Interviewer: What surface of the target does this nanobody cover?

Designer: It covers several strands and neighbouring loops of a DUF3006 domain-containing protein from Bacillaceae, a patch with both hydrophobic side chains and exposed backbone. All structures and binding effects here are computed estimates, untested by experiment.

Interviewer: The target sequence is: MNKYRLDRFEGTFAILVHEEAGGNELPVLKERLVASAKPGDILIIDFDSMGSLKHVEILPEVKKMENA

The starting nanobody is: QVQLVESGGGSVQAGGSLRLSCAASGQTSSIIAYGWFRQAPGKEREGVAALMRVGGGTYYADSVKGRFTVSLDNAKNTVYLQMNSLKPEDTALYYCAAPKVFGGYLMPEEAYDYWGQGTQVTVSA

Backbone model:
């Protein structure tokens, strides 16, 4: 599962955090993300079989409400 | 600053196995991924396998799928390439590499900034 939280932007990079792997940061060129992504969003990132970024999707807000 | 040192190369007959190691040192907590590359005489350097440390994914060139396995020992900051069912076509100088940032791809050598000096693998018919 390639689930990341968008933590912040730094210049041309978006800083993603992989929360299941101890919070390690992954700086990605922000032009590779969907334009509507913003800090706090949970992203699903798919890679092809060669490790190229294939697909980026923002998780629906339903998951943010599961404890309410 | 990151330094990479490969080891484990050698000569083996076709059908044999070798395990390459790549020991990382320096600011290793900043390493987001590792790549294994190879260059045969007279050929361009090509990506063989990659491992995304952040997220844990592994990726392989079609020519090595099912035969090679990349893995990471985080405690030792060492990435491995287990090479099974070796063929003469696998003969090459093998390099370990790491990027500074993720540019959206892992197989092209342009994605990588830090490189080891290489370890030779020779596979006899």

Numbering is sequential along each chain, with no antibody scheme. The first step is Y59T, in CDR2. Is that variant a stronger binder than the start, or a weaker one?

Designer: A far weaker one, by prediction. The binder's Tyr59 lies against target Phe47, Ser49, Met50 and Gly51. With threonine, no reliable binding arrangement emerges. Its short, branched side chain probably cannot span the surface that the ring covers.

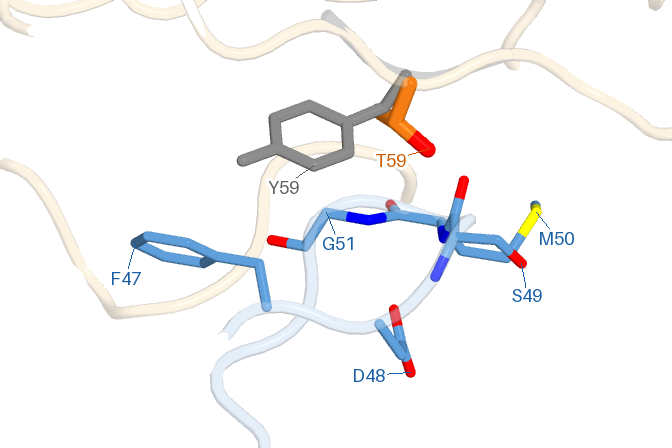
Y59T is laid onto the earlier pose near target Phe47 and Met50, with the old side chain gray, the new one orange and target residues blue. The close-ups each come from a single predicted structure, whose polar contacts are dashed; only those that persist from model to model count as bonds in the text.

Interviewer: Does F102S, in CDR3, weaken or strengthen the association?

Designer: It is predicted to weaken it greatly. The binder's Phe102 nestles among target Leu26, Val28, Phe47 and Leu53, and forms a backbone hydrogen bond with Pro27. The serine variant cannot be placed with confidence, plausibly because a small polar group leaves that hydrophobic pocket empty.

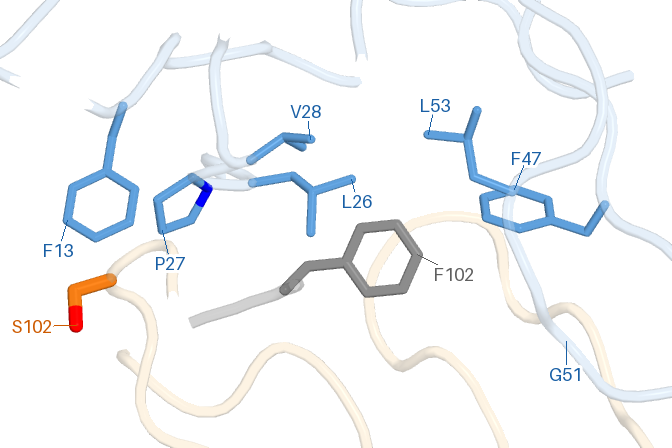
F102S is laid onto the earlier pose among target Leu26, Val28, Phe47 and Leu53.

Interviewer: Do P99A, F102Y and P108R together, all in CDR3, make the binder less effective?

Designer: No, far more effective in the predictions, and this becomes the running best. Tyr102 keeps the contacts with target Pro27, Val28, Phe47 and Leu53, though not Leu26. It adds a backbone bond with target Leu29, while its hydroxyl bonds to the backbone of Gly51 and Leu53. Elsewhere, binder Tyr60 gains a backbone bond with target Ser49, and binder Val54 loses its bond to target Tyr4.

Tyrosine seems suited to a greasy pocket edged with polar backbone. Still, although binder positions 99 and 108 make no lasting contact before or after, replacing their prolines could reshape the loop, so the credit belongs to the set.

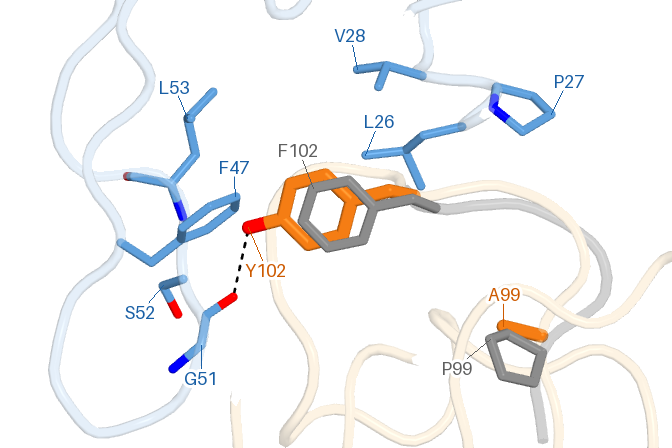
F102Y and P99A are shown with target Val28, Phe47, Gly51 and Leu53.

Interviewer: With those mutations carried forward, how does G104V in CDR3 alter recognition?

Designer: Predicted recognition worsens sharply. Gly104 pairs its backbone with that of target Leu53, and the valine variant has no dependable fit. Such a close approach may need glycine's small size or unusual backbone freedom.

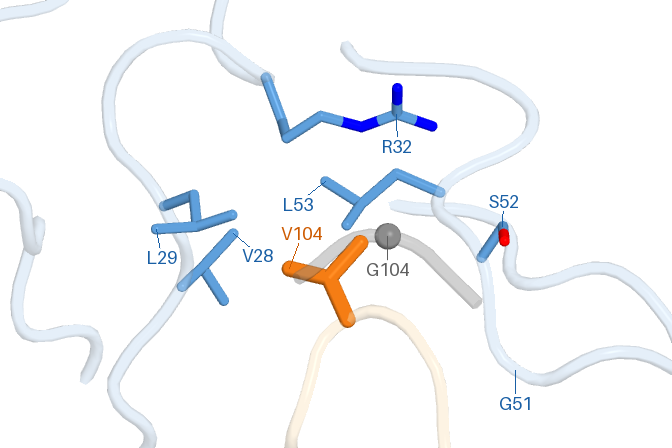
G104V is shown near target Arg32, Ser52 and Leu53.

Interviewer: R53L, in the binder's CDR2: keep or toss?

Designer: Keep; modelled binding improves, making this the running best. Neither arginine nor leucine here touches the target consistently. Next door, binder Met52 gains contact with target Leu26 and binder Val54 regains its bond to target Tyr4, while binder Val101 loses contact with target Val28. The loop may settle differently, but no direct contact explains the gain.

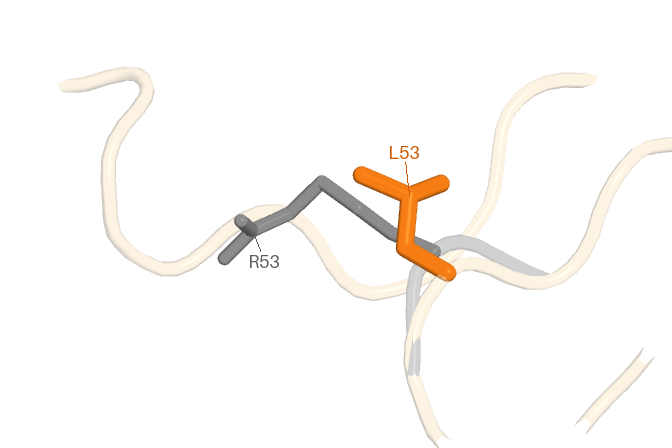
The binder's R53L is shown, with no target residue close enough to draw.

Interviewer: What is the binding consequence of Y105S, in CDR3?

Designer: Reduced binding is expected. Tyr105 rests on target Ser52. Serine keeps that contact and bonds to the backbone of target Met50, as do the backbones of binder Leu106 and Met107. However, binder Gly104 loses its bond with target Leu53. Extra hydrogen bonds apparently fail to make up for losing that pairing and the broad ring.

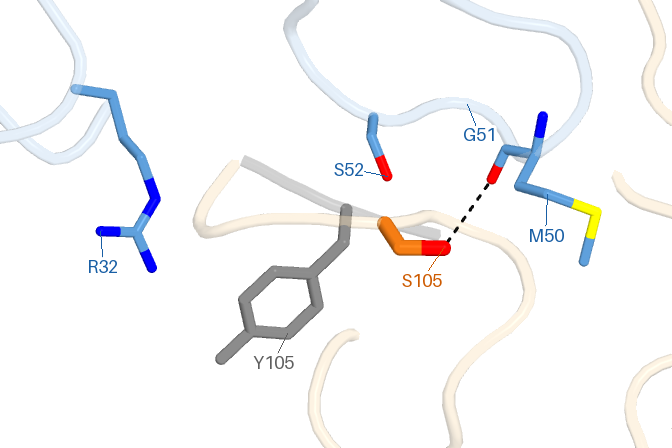
Y105S is shown beside target Met50, Gly51 and Ser52.

Interviewer: Is the neighbouring L106Y variant stronger than the running best, or weaker?

Designer: Much weaker, as computed. Leu106 sits against target Gly51, whereas the tyrosine variant finds no convincing position. A longer, rigid ring may be hard to accommodate against that target loop.

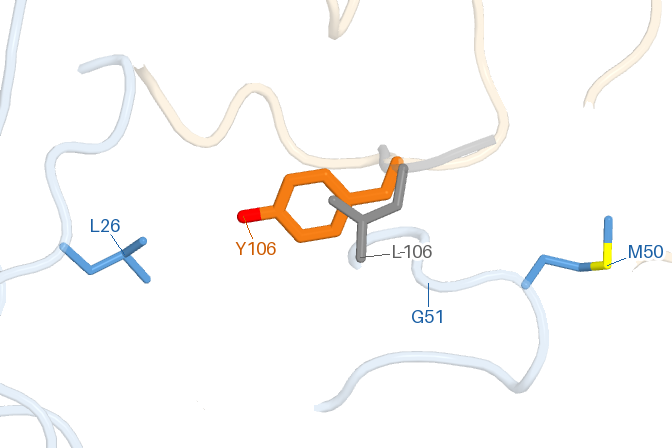
L106Y is shown with target Leu26, Met50 and Gly51.

Interviewer: Does G103L, also in CDR3, weaken or strengthen the association?

Designer: It strengthens the predicted association and joins the running best. The backbone bond from this position to target Arg32 survives, and the new side chain reaches target Leu29, although binder Met52 loses contact with target Leu26. Leucine probably helps by covering hydrophobic surface that glycine leaves bare.

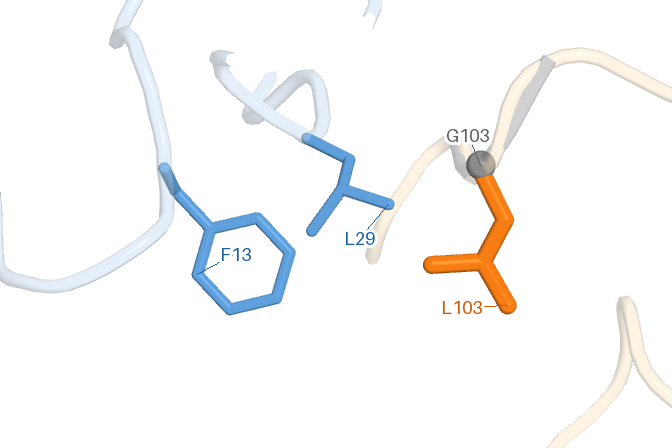
G103L is shown beside target Phe13 and Leu29.

Interviewer: Does Y102T make the binder less effective?

Designer: Yes, far less, by prediction. Tyr102 fills the pocket at target Val28, Phe47 and Leu53, and the threonine variant has no trustworthy placement. Threonine also carries a hydroxyl, but is presumably too short to fill the space or reach the backbone of target Gly51 and Leu53.

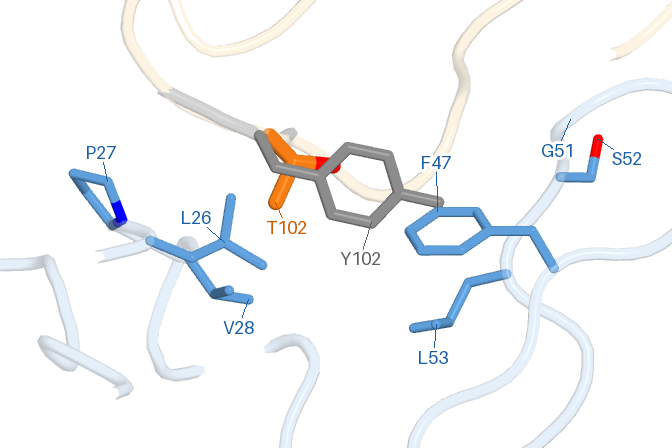
Y102T is shown among target Val28, Phe47, Gly51 and Leu53.

Interviewer: How do I32L in CDR1, V54I in CDR2 and Y102W in CDR3 jointly alter recognition?

Designer: Modelled recognition becomes much worse. In the running best, Ile32 touches target Leu26, Val54 lies along target Asn24, Glu25 and Leu26, and Tyr102 occupies the pocket. The variant's arrangement is too uncertain to assign contacts. Tryptophan may be too bulky, but either aliphatic mutation could also disturb the fit.

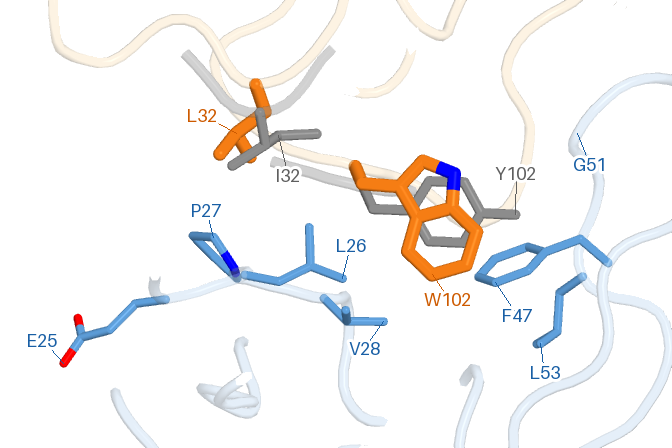
Y102W and I32L are shown with target Leu26, Val28 and Phe47.

Interviewer: V54S and Y59M in CDR2, with V101W in CDR3: keep or toss?

Designer: Toss; predicted binding falls steeply. Ser54 keeps the backbone bond to target Tyr4 but loses valine's packing. Met59 still covers target Ser49 to Gly51 but misses Phe47. Trp101 touches target Phe13 and Pro27, as valine does.

Around them, binder Leu103 shifts from target Leu29 to Phe13, and binder Met52 regains target Leu26. Binder Gly56 and Tyr105 lose their respective links to target Asn2 and Ser52. Poorer packing is a plausible cause, though no single mutation can be blamed.

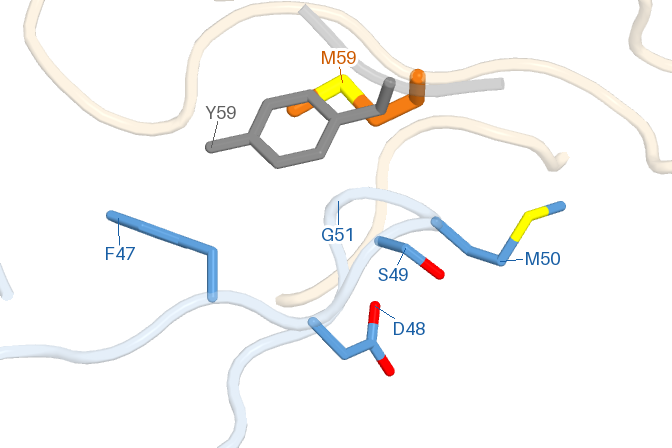
Y59M is shown near target Phe47, Ser49, Met50 and Gly51.

Interviewer: How would you summarise V54G, Y105F and L106V together?

Designer: Greatly reduced binding, in the model. Gly54 only grazes target His18, Ala21 and Asn24, giving up valine's packing and its bond to target Tyr4. Binder Gly56 also loses its bond to target Asn2. Phe105 and Val106 keep their contacts with target Serine 52 and Gly51, respectively. The visible losses cluster in CDR2, which glycine may loosen, but the CDR3 mutations could contribute.

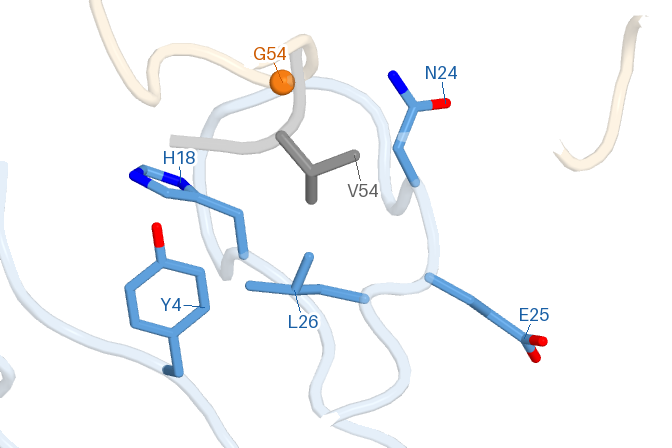
V54G is shown with target Tyr4, His18, Asn24 and Leu26.

Interviewer: Do Y102K, Y105A and L106M, all in CDR3, give a stronger binder or a weaker one?

Designer: A far weaker one is predicted. The running best uses these positions to fill the pocket and cover target Ser52 and Gly51, and the variant yields no credible complex. Burying lysine's charge would probably be costly, though its effect cannot be separated from the others.

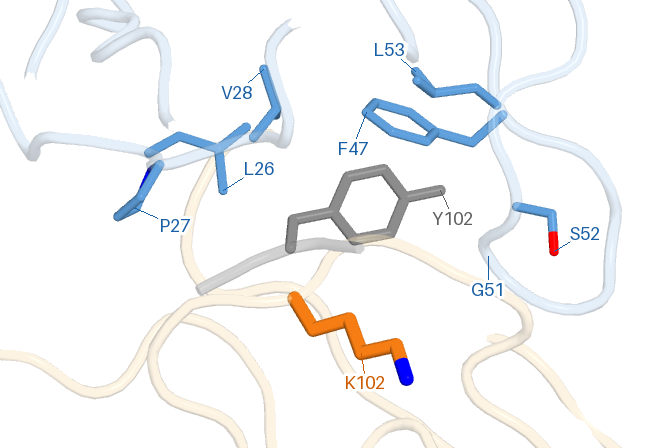
Y102K is shown among target Val28, Phe47 and Leu53.

Interviewer: Does Y102I weaken or strengthen the association?

Designer: It weakens the computed association severely. Tyrosine's well-defined seat in the pocket gives way to an uncertain placement of the binder. Isoleucine is hydrophobic, but lacks the flat ring and hydroxyl, suggesting that greasiness alone is insufficient here.

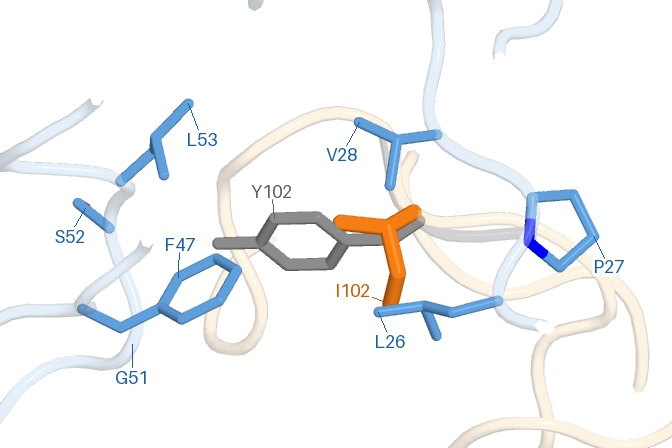
Y102I is shown with target Val28, Phe47, Gly51 and Leu53.

Interviewer: Do the CDR3 mutations V101P, L103G and M107F render the binder less effective?

Designer: Yes, it is expected to be far less effective. Val101 normally meets target Phe13 and Pro27, Leu103 meets target Leu29, and Met107 meets target Met50. The variant has no clear binding mode. L103G undoes an earlier gain, but previous designs dock with glycine there, so proline's backbone constraint or phenylalanine's bulk probably adds to the damage.

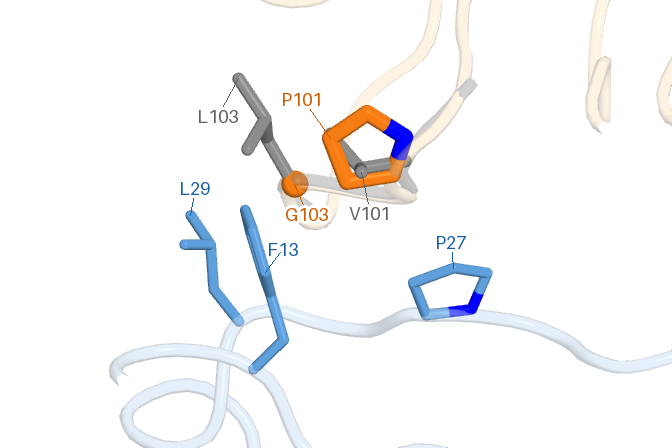
L103G and V101P are shown with target Phe13, Pro27 and Leu29.

Interviewer: How does recognition change with M52A and G55A in CDR2, plus G104F in CDR3?

Designer: It worsens greatly in the prediction. Beforehand, binder Met52 leans on target Phe47, binder Gly55 brushes target Asn2, Tyr4 and His18, and binder Gly104 pairs with target Leu53. Afterwards, the binder cannot be positioned reliably. Crowding at 104 would agree with the G104V result, but this step does not isolate it.

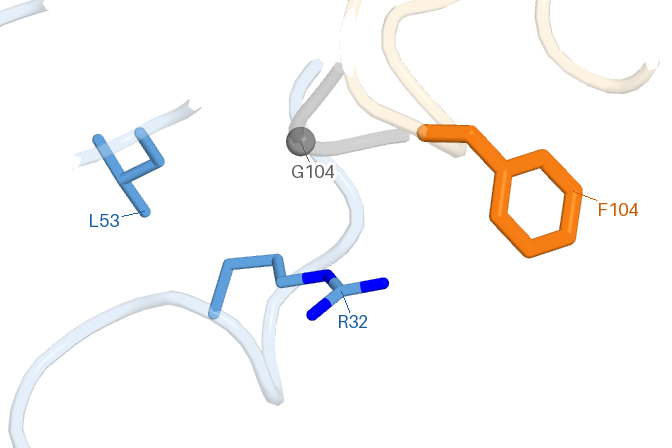
G104F is laid onto the earlier pose near target Arg32 and Leu53.

Interviewer: Y102L: keep or toss?

Designer: Toss; modelled binding is far worse. Leucine retains the backbone bonds with target Pro27 and Leu29 and touches Leu26, Val28 and Phe47. It loses the packing against target Leu53 and the hydroxyl's bonds to Gly51 and Leu53, while binder Tyr105 leaves target Ser52.

Binder Met52 gains contact with target Leu26, and binder Lys65 and Leu106 gain bonds to target Ser49 and Gly51, respectively. These apparently cannot compensate for a less complete fit in the pocket.

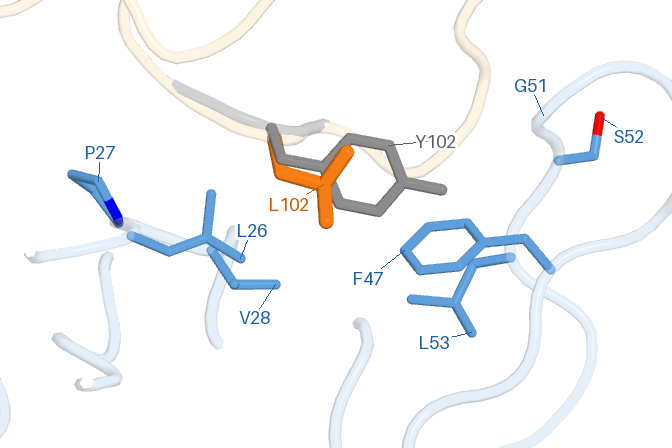
Y102L is shown among target Leu26, Val28, Phe47 and Leu53.

Interviewer: Which design comes out best overall?

Designer: The one carrying R53L, P99A, F102Y, G103L and P108R. It is predicted to bind far better than the start, with a confidently modelled interface.

Its sequence is: QVQLVESGGGSVQAGGSLRLSCAASGQTSSIIAYGWFRQAPGKEREGVAALMLVGGGTYYADSVKGRFTVSLDNAKNTVYLQMNSLKPEDTALYYCAAAKVYLGYLMREEAYDYWGQGTQVTVSA

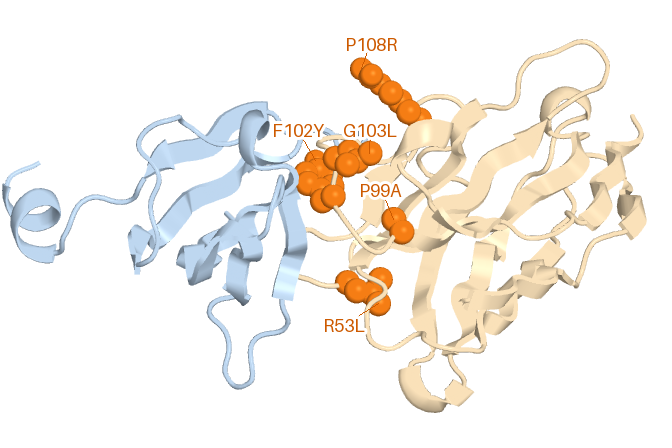
The whole final complex shows the target in pale blue and the binder in pale orange, with side chains that differ from the start as orange spheres.

Interviewer: So what does this target want from a binder?

Designer: The predictions favor a CDR3 that bonds to the target's backbone and seats tyrosine at 102, with its ring among target Val28, Phe47 and Leu53 and its hydroxyl reaching backbone groups. Beside it, they favor leucine at 103 to cover target Leu29, glycine at 104 for a close approach, tyrosine over serine at 105, and leucine over tyrosine at 106.

In the binder's CDR2, they favor tyrosine at 59 across target Phe47 and the adjoining loop, and leucine over arginine at 53, apparently indirectly. Binder Ile32, Met52, Val54, Val101 and Met107 supply the surrounding hydrophobic contacts, though their individual requirements are less certain because they change only in combinations.

The predictions argue against small or aliphatic replacements at 102, a side chain at 104, and trading the ring at 59 or 105 for a short polar group, even when new hydrogen bonds appear.